Side-chain changes in a minibinder for a SnoaL-like protein

The target was a SnoaL-like domain-containing protein, and the sequence used may represent just one domain of it. The binding site covered one face of a helix, a neighboring loop and strand, and the end of the chain.

Target sequence: MNTRDVVNRYYELANRGEWNAWTDLFAEDQVMQEQLAGRVEGRETLRSMMAGFPDMYAEFHNVPQHVVVDGEQAAVVSRITARTHGGDTITAEVANYFRIVDGRIRYMANFHDTAPFAVLSGA

Starting binder, a helical protein of 89 residues: SEKEKRVVELYRELRRVVKRRGEAGDATEREQDFVKQFLFAFIGLYNSLKKTYSPEELIAFLEKLIRKAREGVSAAELHRIAQEFYDAR

Here is the predicted structure of the unmutated complex.
Amino acid sequence: MNTRDVVNRYYELANRGEWNAWTDLFAEDQVMQEQLAGRVEGRETLRSMMAGFPDMYAEFHNVPQHVVVDGEQAAVVSRITARTHGGDTITAEVANYFRIVDGRIRYMANFHDTAPFAVLSGA
Amino acid sequence: SEKEKRVVELYRELRRVVKRRGEAGDATEREQDFVKQFLFAFIGLYNSLKKTYSPEELIAFLEKLIRKAREGVSAAELHRIAQEFYDAR
């Protein structure tokens, strides 16, 4: 898969809730700088971190708004809309940077305002 | 139920104890990262566990995690213990 294909699959699988297949898009030695979870090293660590994610929200969508691809790099601005089990709505704009090597995500960085997500830590 | 209220109280207490570990003046950057990873991951794991385990089982499990956190067990190890309990369901 080329860079654009990998990025498209990232959002497609996330929006389907297919988190094992989503994790397989990453290189074994990937590094993710995650806005809430911090630095995540390795694909299997990422898989473990995501194990409970299907139950984190009552509803979760992360929809690309703007996509820029240049060689093995991509930058995407997307919009998260989510609902907590307590009925709270979360909306955030998210910037992701990707580096794709040999058809897999070798590095990504995730940036967003954390204030909308504060409700998750209180309940 | 009263047991369900107790589960929520223990969940919140666990989060406070673990968060405080990452705020300690001698916490390494690596431990701070593991604390963030645990607090992120446990939101979903906790919700998943509530669908499978009884309130009694959750109380016992959460008390165990809190005890281990207070004894100085690393956030990475707490995460591994939670993952094992999740996988056992």

The target offered a hydrophobic patch (Leu36, Met49, Phe53, Met56), a flat stretch at Ala51 and Gly52, and a negative charge at Asp55. The binder's second helix lay across these, flanked by its first and fourth helices. Below, residues belong to the binder unless assigned to the target.

All structures and effects were computed, with nothing measured in a lab. Each variant was made from the best design so far and compared with it.

The first variant combined p.Gln37Val and p.Gly44Asn in the second helix. Gln37 had touched target Ala37 and Val40 and hydrogen-bonded to the backbone of target Arg39, while Gly44 had grazed target Gly52, Asp55 and Met56. Predicted binding was far weaker, and no reliable complex emerged. Valine cannot make that side-chain hydrogen bond, and asparagine may have crowded the target helix, so either could have been responsible.

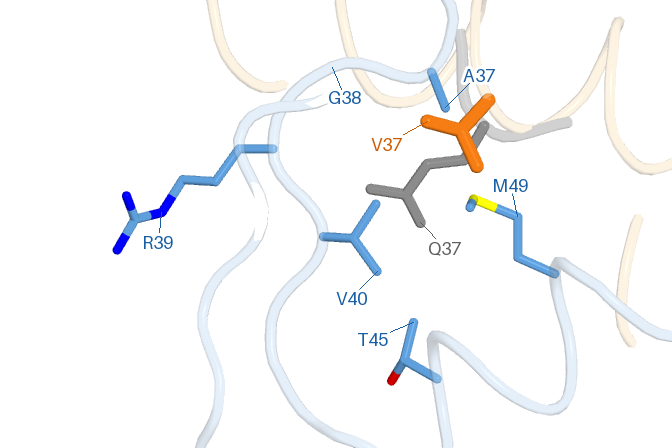
The p.Gln37Val change is laid onto the earlier pose, with the old side chain gray, the new one orange, and target residues including Ala37, Arg39 and Val40 blue. Each close-up shows one of several predicted models, with close polar atoms joined by dashes; a bond that most other predictions lack is treated as absent in the text.

Next came p.Tyr11Phe and p.Gln37Asn. Tyr11, in the first helix, had rested against target Ala123, and Gln37 had reached the target strand. The calculation strongly disfavored the pair and could not place the binder with confidence. Asparagine keeps the amide but is one carbon shorter, perhaps too short to reach, although the missing tyrosine hydroxyl could also have mattered.

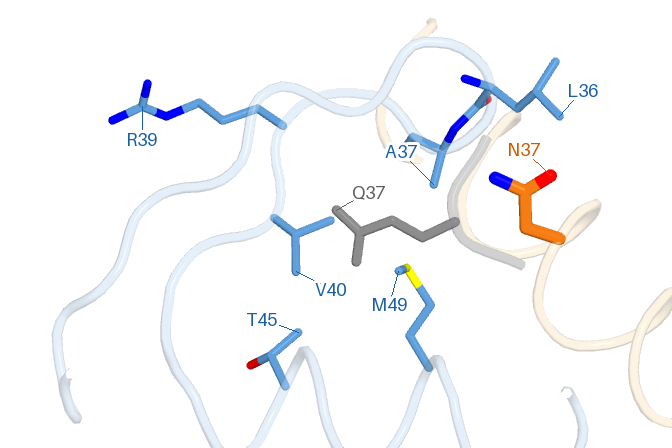
The p.Gln37Asn change is overlaid on the earlier pose near target Ala37, Arg39 and Val40.

Another variant carried p.Lys36Met and p.Leu45Tyr, both in the second helix. Lys36 had contacted target Ala37, and Leu45 had covered target Gly52. Predicted binding was greatly reduced. With no dependable pose, there were no new contacts to show whether the lost charge or the added phenol ring was the problem.

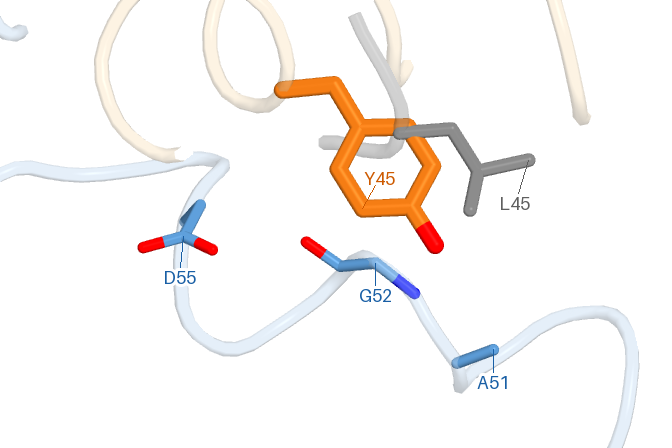
The p.Leu45Tyr change is placed on the earlier pose beside target Ala51, Gly52 and Asp55.

The changes p.Val8Lys and p.Leu45Phe replaced a first-helix valine with no stable target contact and that same leucine over target Gly52. They were predicted to be beneficial, and both were carried forward. Phe45 covered target Ala51 as well as Gly52, while Lys8 only brushed target Ala123. Elsewhere, Arg30 gained a salt bridge to target Glu41, and Gln83 lost a hydrogen bond to target Ser48. A flat ring plausibly suited a surface with so little side-chain bulk, though its effect was not isolated.

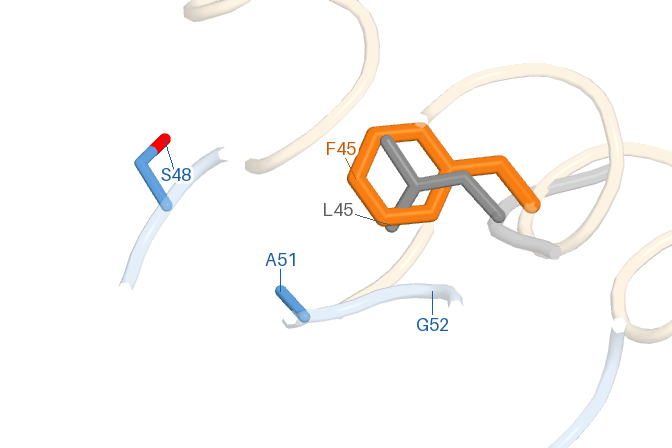
The p.Leu45Phe change is shown with target Ser48, Ala51 and Gly52.

Two neighbors then changed together, through p.Lys36Tyr and p.Gln37Leu. Lys36 had leaned on target Ala37, while Gln37 had bonded to the backbone of target Arg39 and touched target Val40 and Met49. The variant was heavily disfavored by the calculation, and its placement was uncertain. Loss of the glutamine amide offered one explanation, and the bulk of tyrosine beside the target loop another.

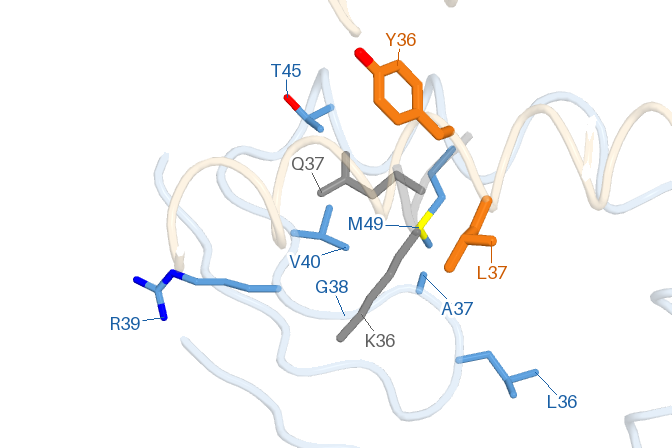
The p.Gln37Leu and p.Lys36Tyr changes are superimposed on the earlier pose near target Ala37, Arg39, Val40 and Met49.

The following variant paired p.Arg12Gln with p.Phe34Glu. Arg12, in the first helix, had just reached target Gly122, and Phe34, in the second, had made no lasting target contact. Predicted binding improved, making this the best design so far. Gln12 hydrogen-bonded to the backbone of target Ser121 and Gly122, and Gln37 added a bond to the backbone of target Ala37, although the Arg30 salt bridge and contacts with target Ala123 were lost. Glu34 stayed off the interface, so the new amide seemed the likelier contributor, but an indirect effect remained possible.

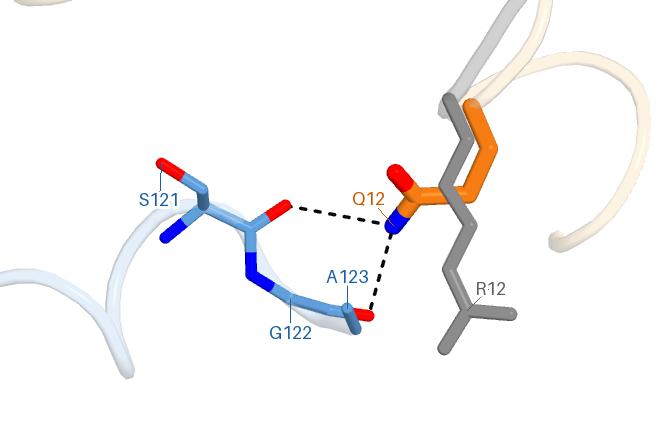
The p.Arg12Gln change appears beside target Ser121, Gly122 and Ala123.

With p.Lys8Gln and p.Gly44Thr, two lightly engaged positions changed. Lys8 had skimmed target Gly122, and Gly44 had sat close to target Gly52, Asp55 and Met56. Predicted binding became much weaker. Gln8 bonded to the backbone of target Gly122 and Thr44 pressed against target Gly52, Phe53 and Met56, but Asn47 lost its hold on target Asp55. Threonine may have wedged the helices apart where glycine had allowed a close approach.

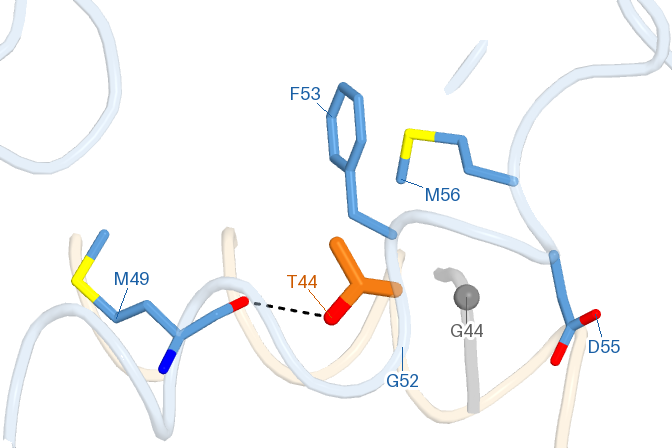
The p.Gly44Thr change faces target Gly52, Phe53, Asp55 and Met56.

The next pair was p.Phe45Ala and p.His79Ser. Phe45 had lain over target Ala51 and Gly52, and His79, in the fourth helix, had hydrogen-bonded to the backbone and side chain of target Ser48. This combination was predicted to be deleterious. Ala45 scarcely reached target Gly52, and Ser79 made no consistent contact. Both replacements were probably too short to span the gap.

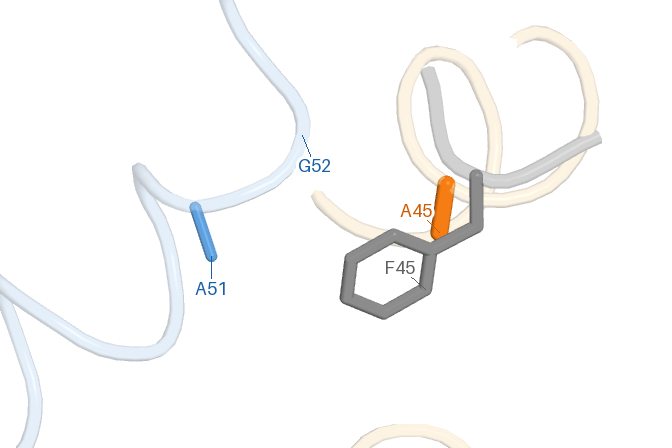
The p.Phe45Ala change is drawn with target Ala51 and Gly52.

Then came p.Gln12Leu with p.Phe40Tyr. Gln12 had bonded to the target's tail, while Phe40, in the second helix, had nestled among target Leu36, Ala37, Met49, Met50, Phe53 and Met56. Predicted binding was essentially unchanged, and neither change was kept. Leu12 traded hydrogen bonds for packing against target Gly122, and Tyr40 retained most of the ring's contacts. The patch apparently accepted a similar ring, and the Gln12 bonds looked replaceable.

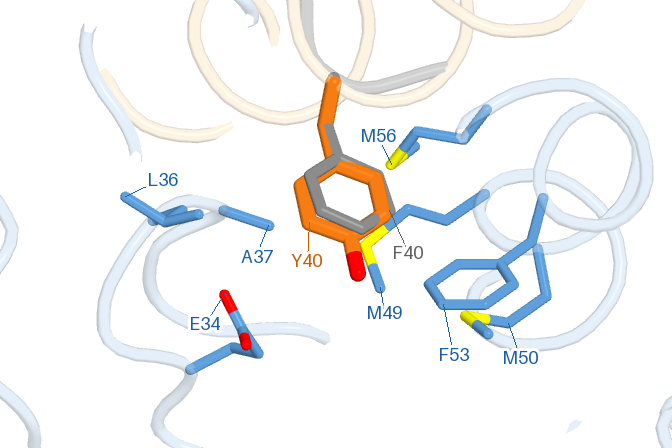
The p.Phe40Tyr change sits among target Leu36, Met49, Phe53 and Met56.

A further variant joined p.Gln37Leu to p.Phe40Trp. Gln37 had bonded to the backbone of target Ala37 and Arg39, next to Phe40 in the hydrophobic patch. The predicted effect was strongly deleterious. Trp40 touched the same residues as phenylalanine had. Leu37 contacted target Met49 and made a backbone-to-backbone bond with target Ala37, but both it and Asp33 lacked the earlier bonds to target Arg39. Those losses were a likely cause, though the larger ring may have contributed.

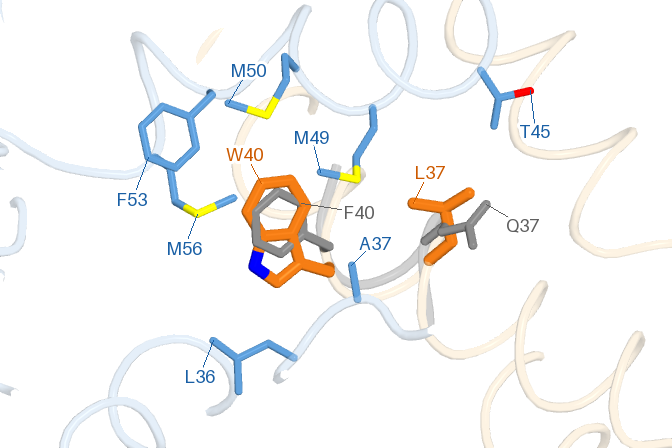
The p.Phe40Trp and p.Gln37Leu changes are shown with target Leu36, Ala37, Met49, Phe53 and Met56.

The changes p.Arg70Lys and p.Arg80Lys fell in the third and fourth helices, where neither arginine had held a steady target contact. They were predicted to be neutral and were not retained. The lysines also stayed clear of the target, as might be expected for charge-preserving swaps outside the interface. Tyr11 and Tyr46 regained contact with target Ala123 without evident benefit.

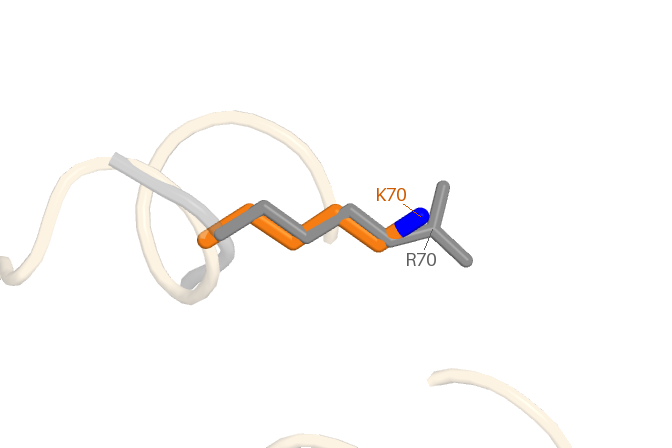
The p.Arg70Lys change is shown with no target residue near enough to draw.

In the next variant, p.Tyr11Glu accompanied p.Gly44Asn. Tyr11 had by then only brushed target Leu120 and Ser121, and Gly44 had still skimmed the target helix. Predicted binding was sharply reduced, with no trustworthy pose. This fitted the idea that position 44 had little room, although the new charge at position 11 could not be excluded.

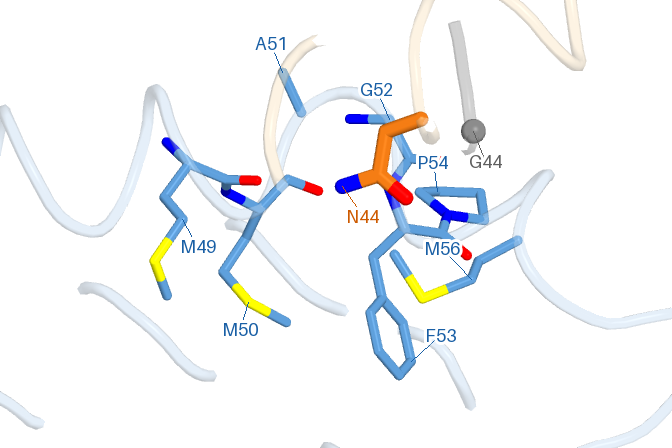
The p.Gly44Asn change is mapped onto the earlier pose near target Met49, Gly52, Phe53 and Met56.

Along the second helix, p.Lys36Arg was then combined with p.Ser48Gly. Lys36 had touched target Ala37, and the binder's Ser48 had contacted and hydrogen-bonded to target Asp55. The calculation favored this variant, and both changes were kept. Arg36 still met target Ala37, while Gly48 hardly reached target Asp55. In the fourth helix, His79, Gln83 and Tyr86 gained packing against target Ser48, Ala51 and Gly52, respectively, though some hydrogen bonding was lost. Removing the serine may have let that helix settle closer, but neither change was tested alone.

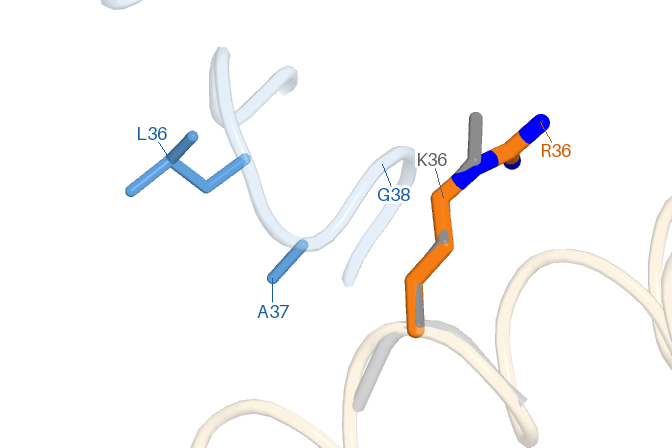
The p.Lys36Arg change lies beside target Leu36, Ala37 and Gly38.

After that came p.Gly25Ala and p.Ile43Thr. Gly25 had occupied a loop without regular target contact, and Ile43, in the second helix, had rested on target Met56 and Leu120. Predicted binding stayed about the same, so the best design so far stood. Thr43 kept both contacts, suggesting that a smaller branched side chain could serve there.

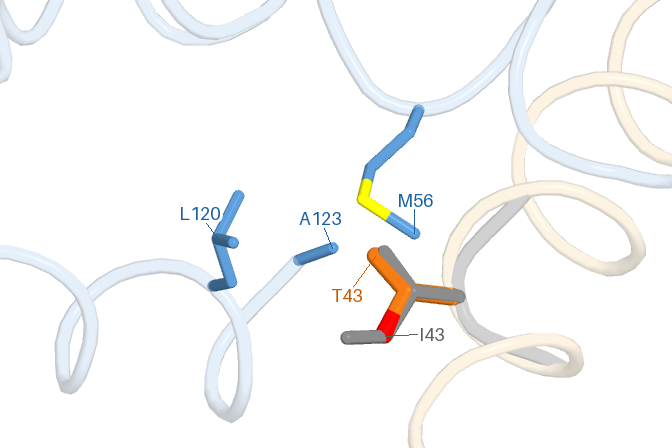
The p.Ile43Thr change appears with target Met56, Leu120 and Ala123.

Another variant coupled the reversal p.Arg36Lys with p.Asn47Tyr. Arg36 had contacted target Ala37, while Asn47 had touched target Asp55 and His85 and bonded to the former's backbone. The pair was neutral in the calculation and was not adopted. Lys36 kept its predecessor's contact, whereas Tyr47 retained only target His85. Ring packing may have offset the lost bond, and arginine did not appear essential at position 36.

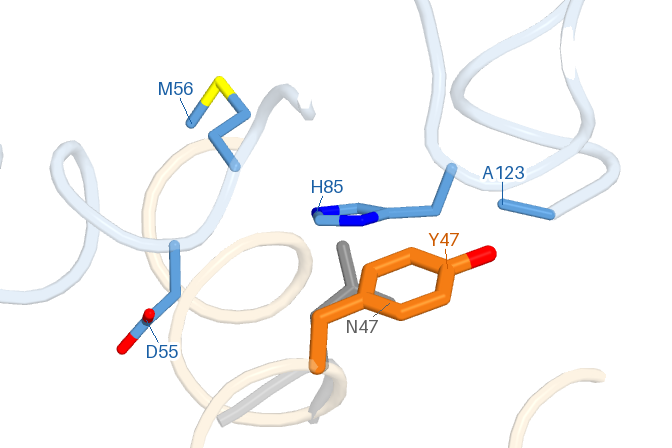
The p.Asn47Tyr change is drawn near target Asp55, Met56 and His85.

The changes p.Phe45Tyr and p.His79Val altered the ring over target Ala51 and Gly52 and the histidine bonded to the backbone of target Ser48. Predicted binding was weaker. Tyr45 preserved the packing and made its own bond to that backbone, but Val79 only grazed target Ser48. Losing histidine may have outweighed the new bond, or the hydroxyl may have been costly to bury.

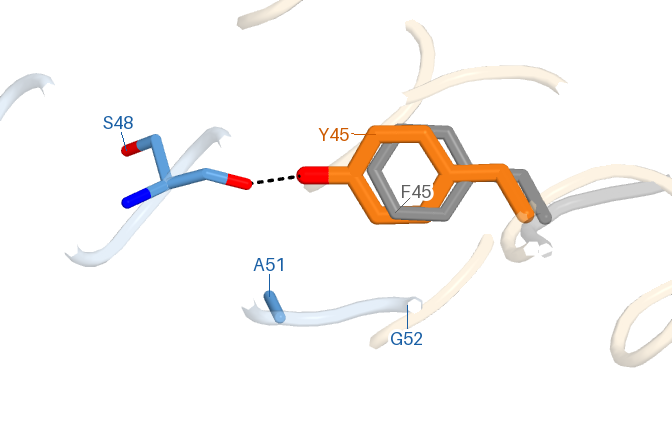
The p.Phe45Tyr change is shown against target Ser48, Ala51 and Gly52.

The best design overall carried p.Val8Lys, p.Arg12Gln, p.Phe34Glu, p.Lys36Arg, p.Leu45Phe and p.Ser48Gly. Its predicted binding was far stronger than that of the starting binder, and its interface was modelled with confidence.

Final binder sequence: SEKEKRVKELYQELRRVVKRRGEAGDATEREQDEVRQFLFAFIGFYNGLKKTYSPEELIAFLEKLIRKAREGVSAAELHRIAQEFYDAR

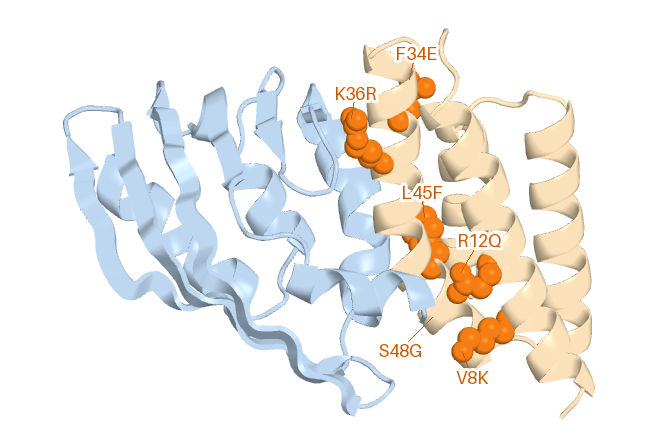
The whole final complex shows the target in pale blue and the binder in pale orange, with side chains that differ from the start as orange spheres.

Taken together, the predictions favored a binder whose second helix carried the interface, with glutamine at 37 to bond to the target backbone, phenylalanine or tyrosine at 40 for the hydrophobic patch, glycine at 44 for a close approach, and phenylalanine at 45 over the flat stretch. His79 supported this core at target Ser48, while Asn47, Lys51, Tyr86 and Arg89 surrounded target Asp55 with hydrogen bonds and positive charge. Glycine suited position 48, and there was latitude for glutamine or leucine at 12, lysine or arginine at 36, isoleucine or threonine at 43, and asparagine or tyrosine at 47.

Because changes always came in pairs, these preferences remained inferences. The predictions argued most strongly against shortening Gln37 or making it hydrophobic, and against adding a side chain at Gly44. They also disfavored replacing Phe45 and His79 together.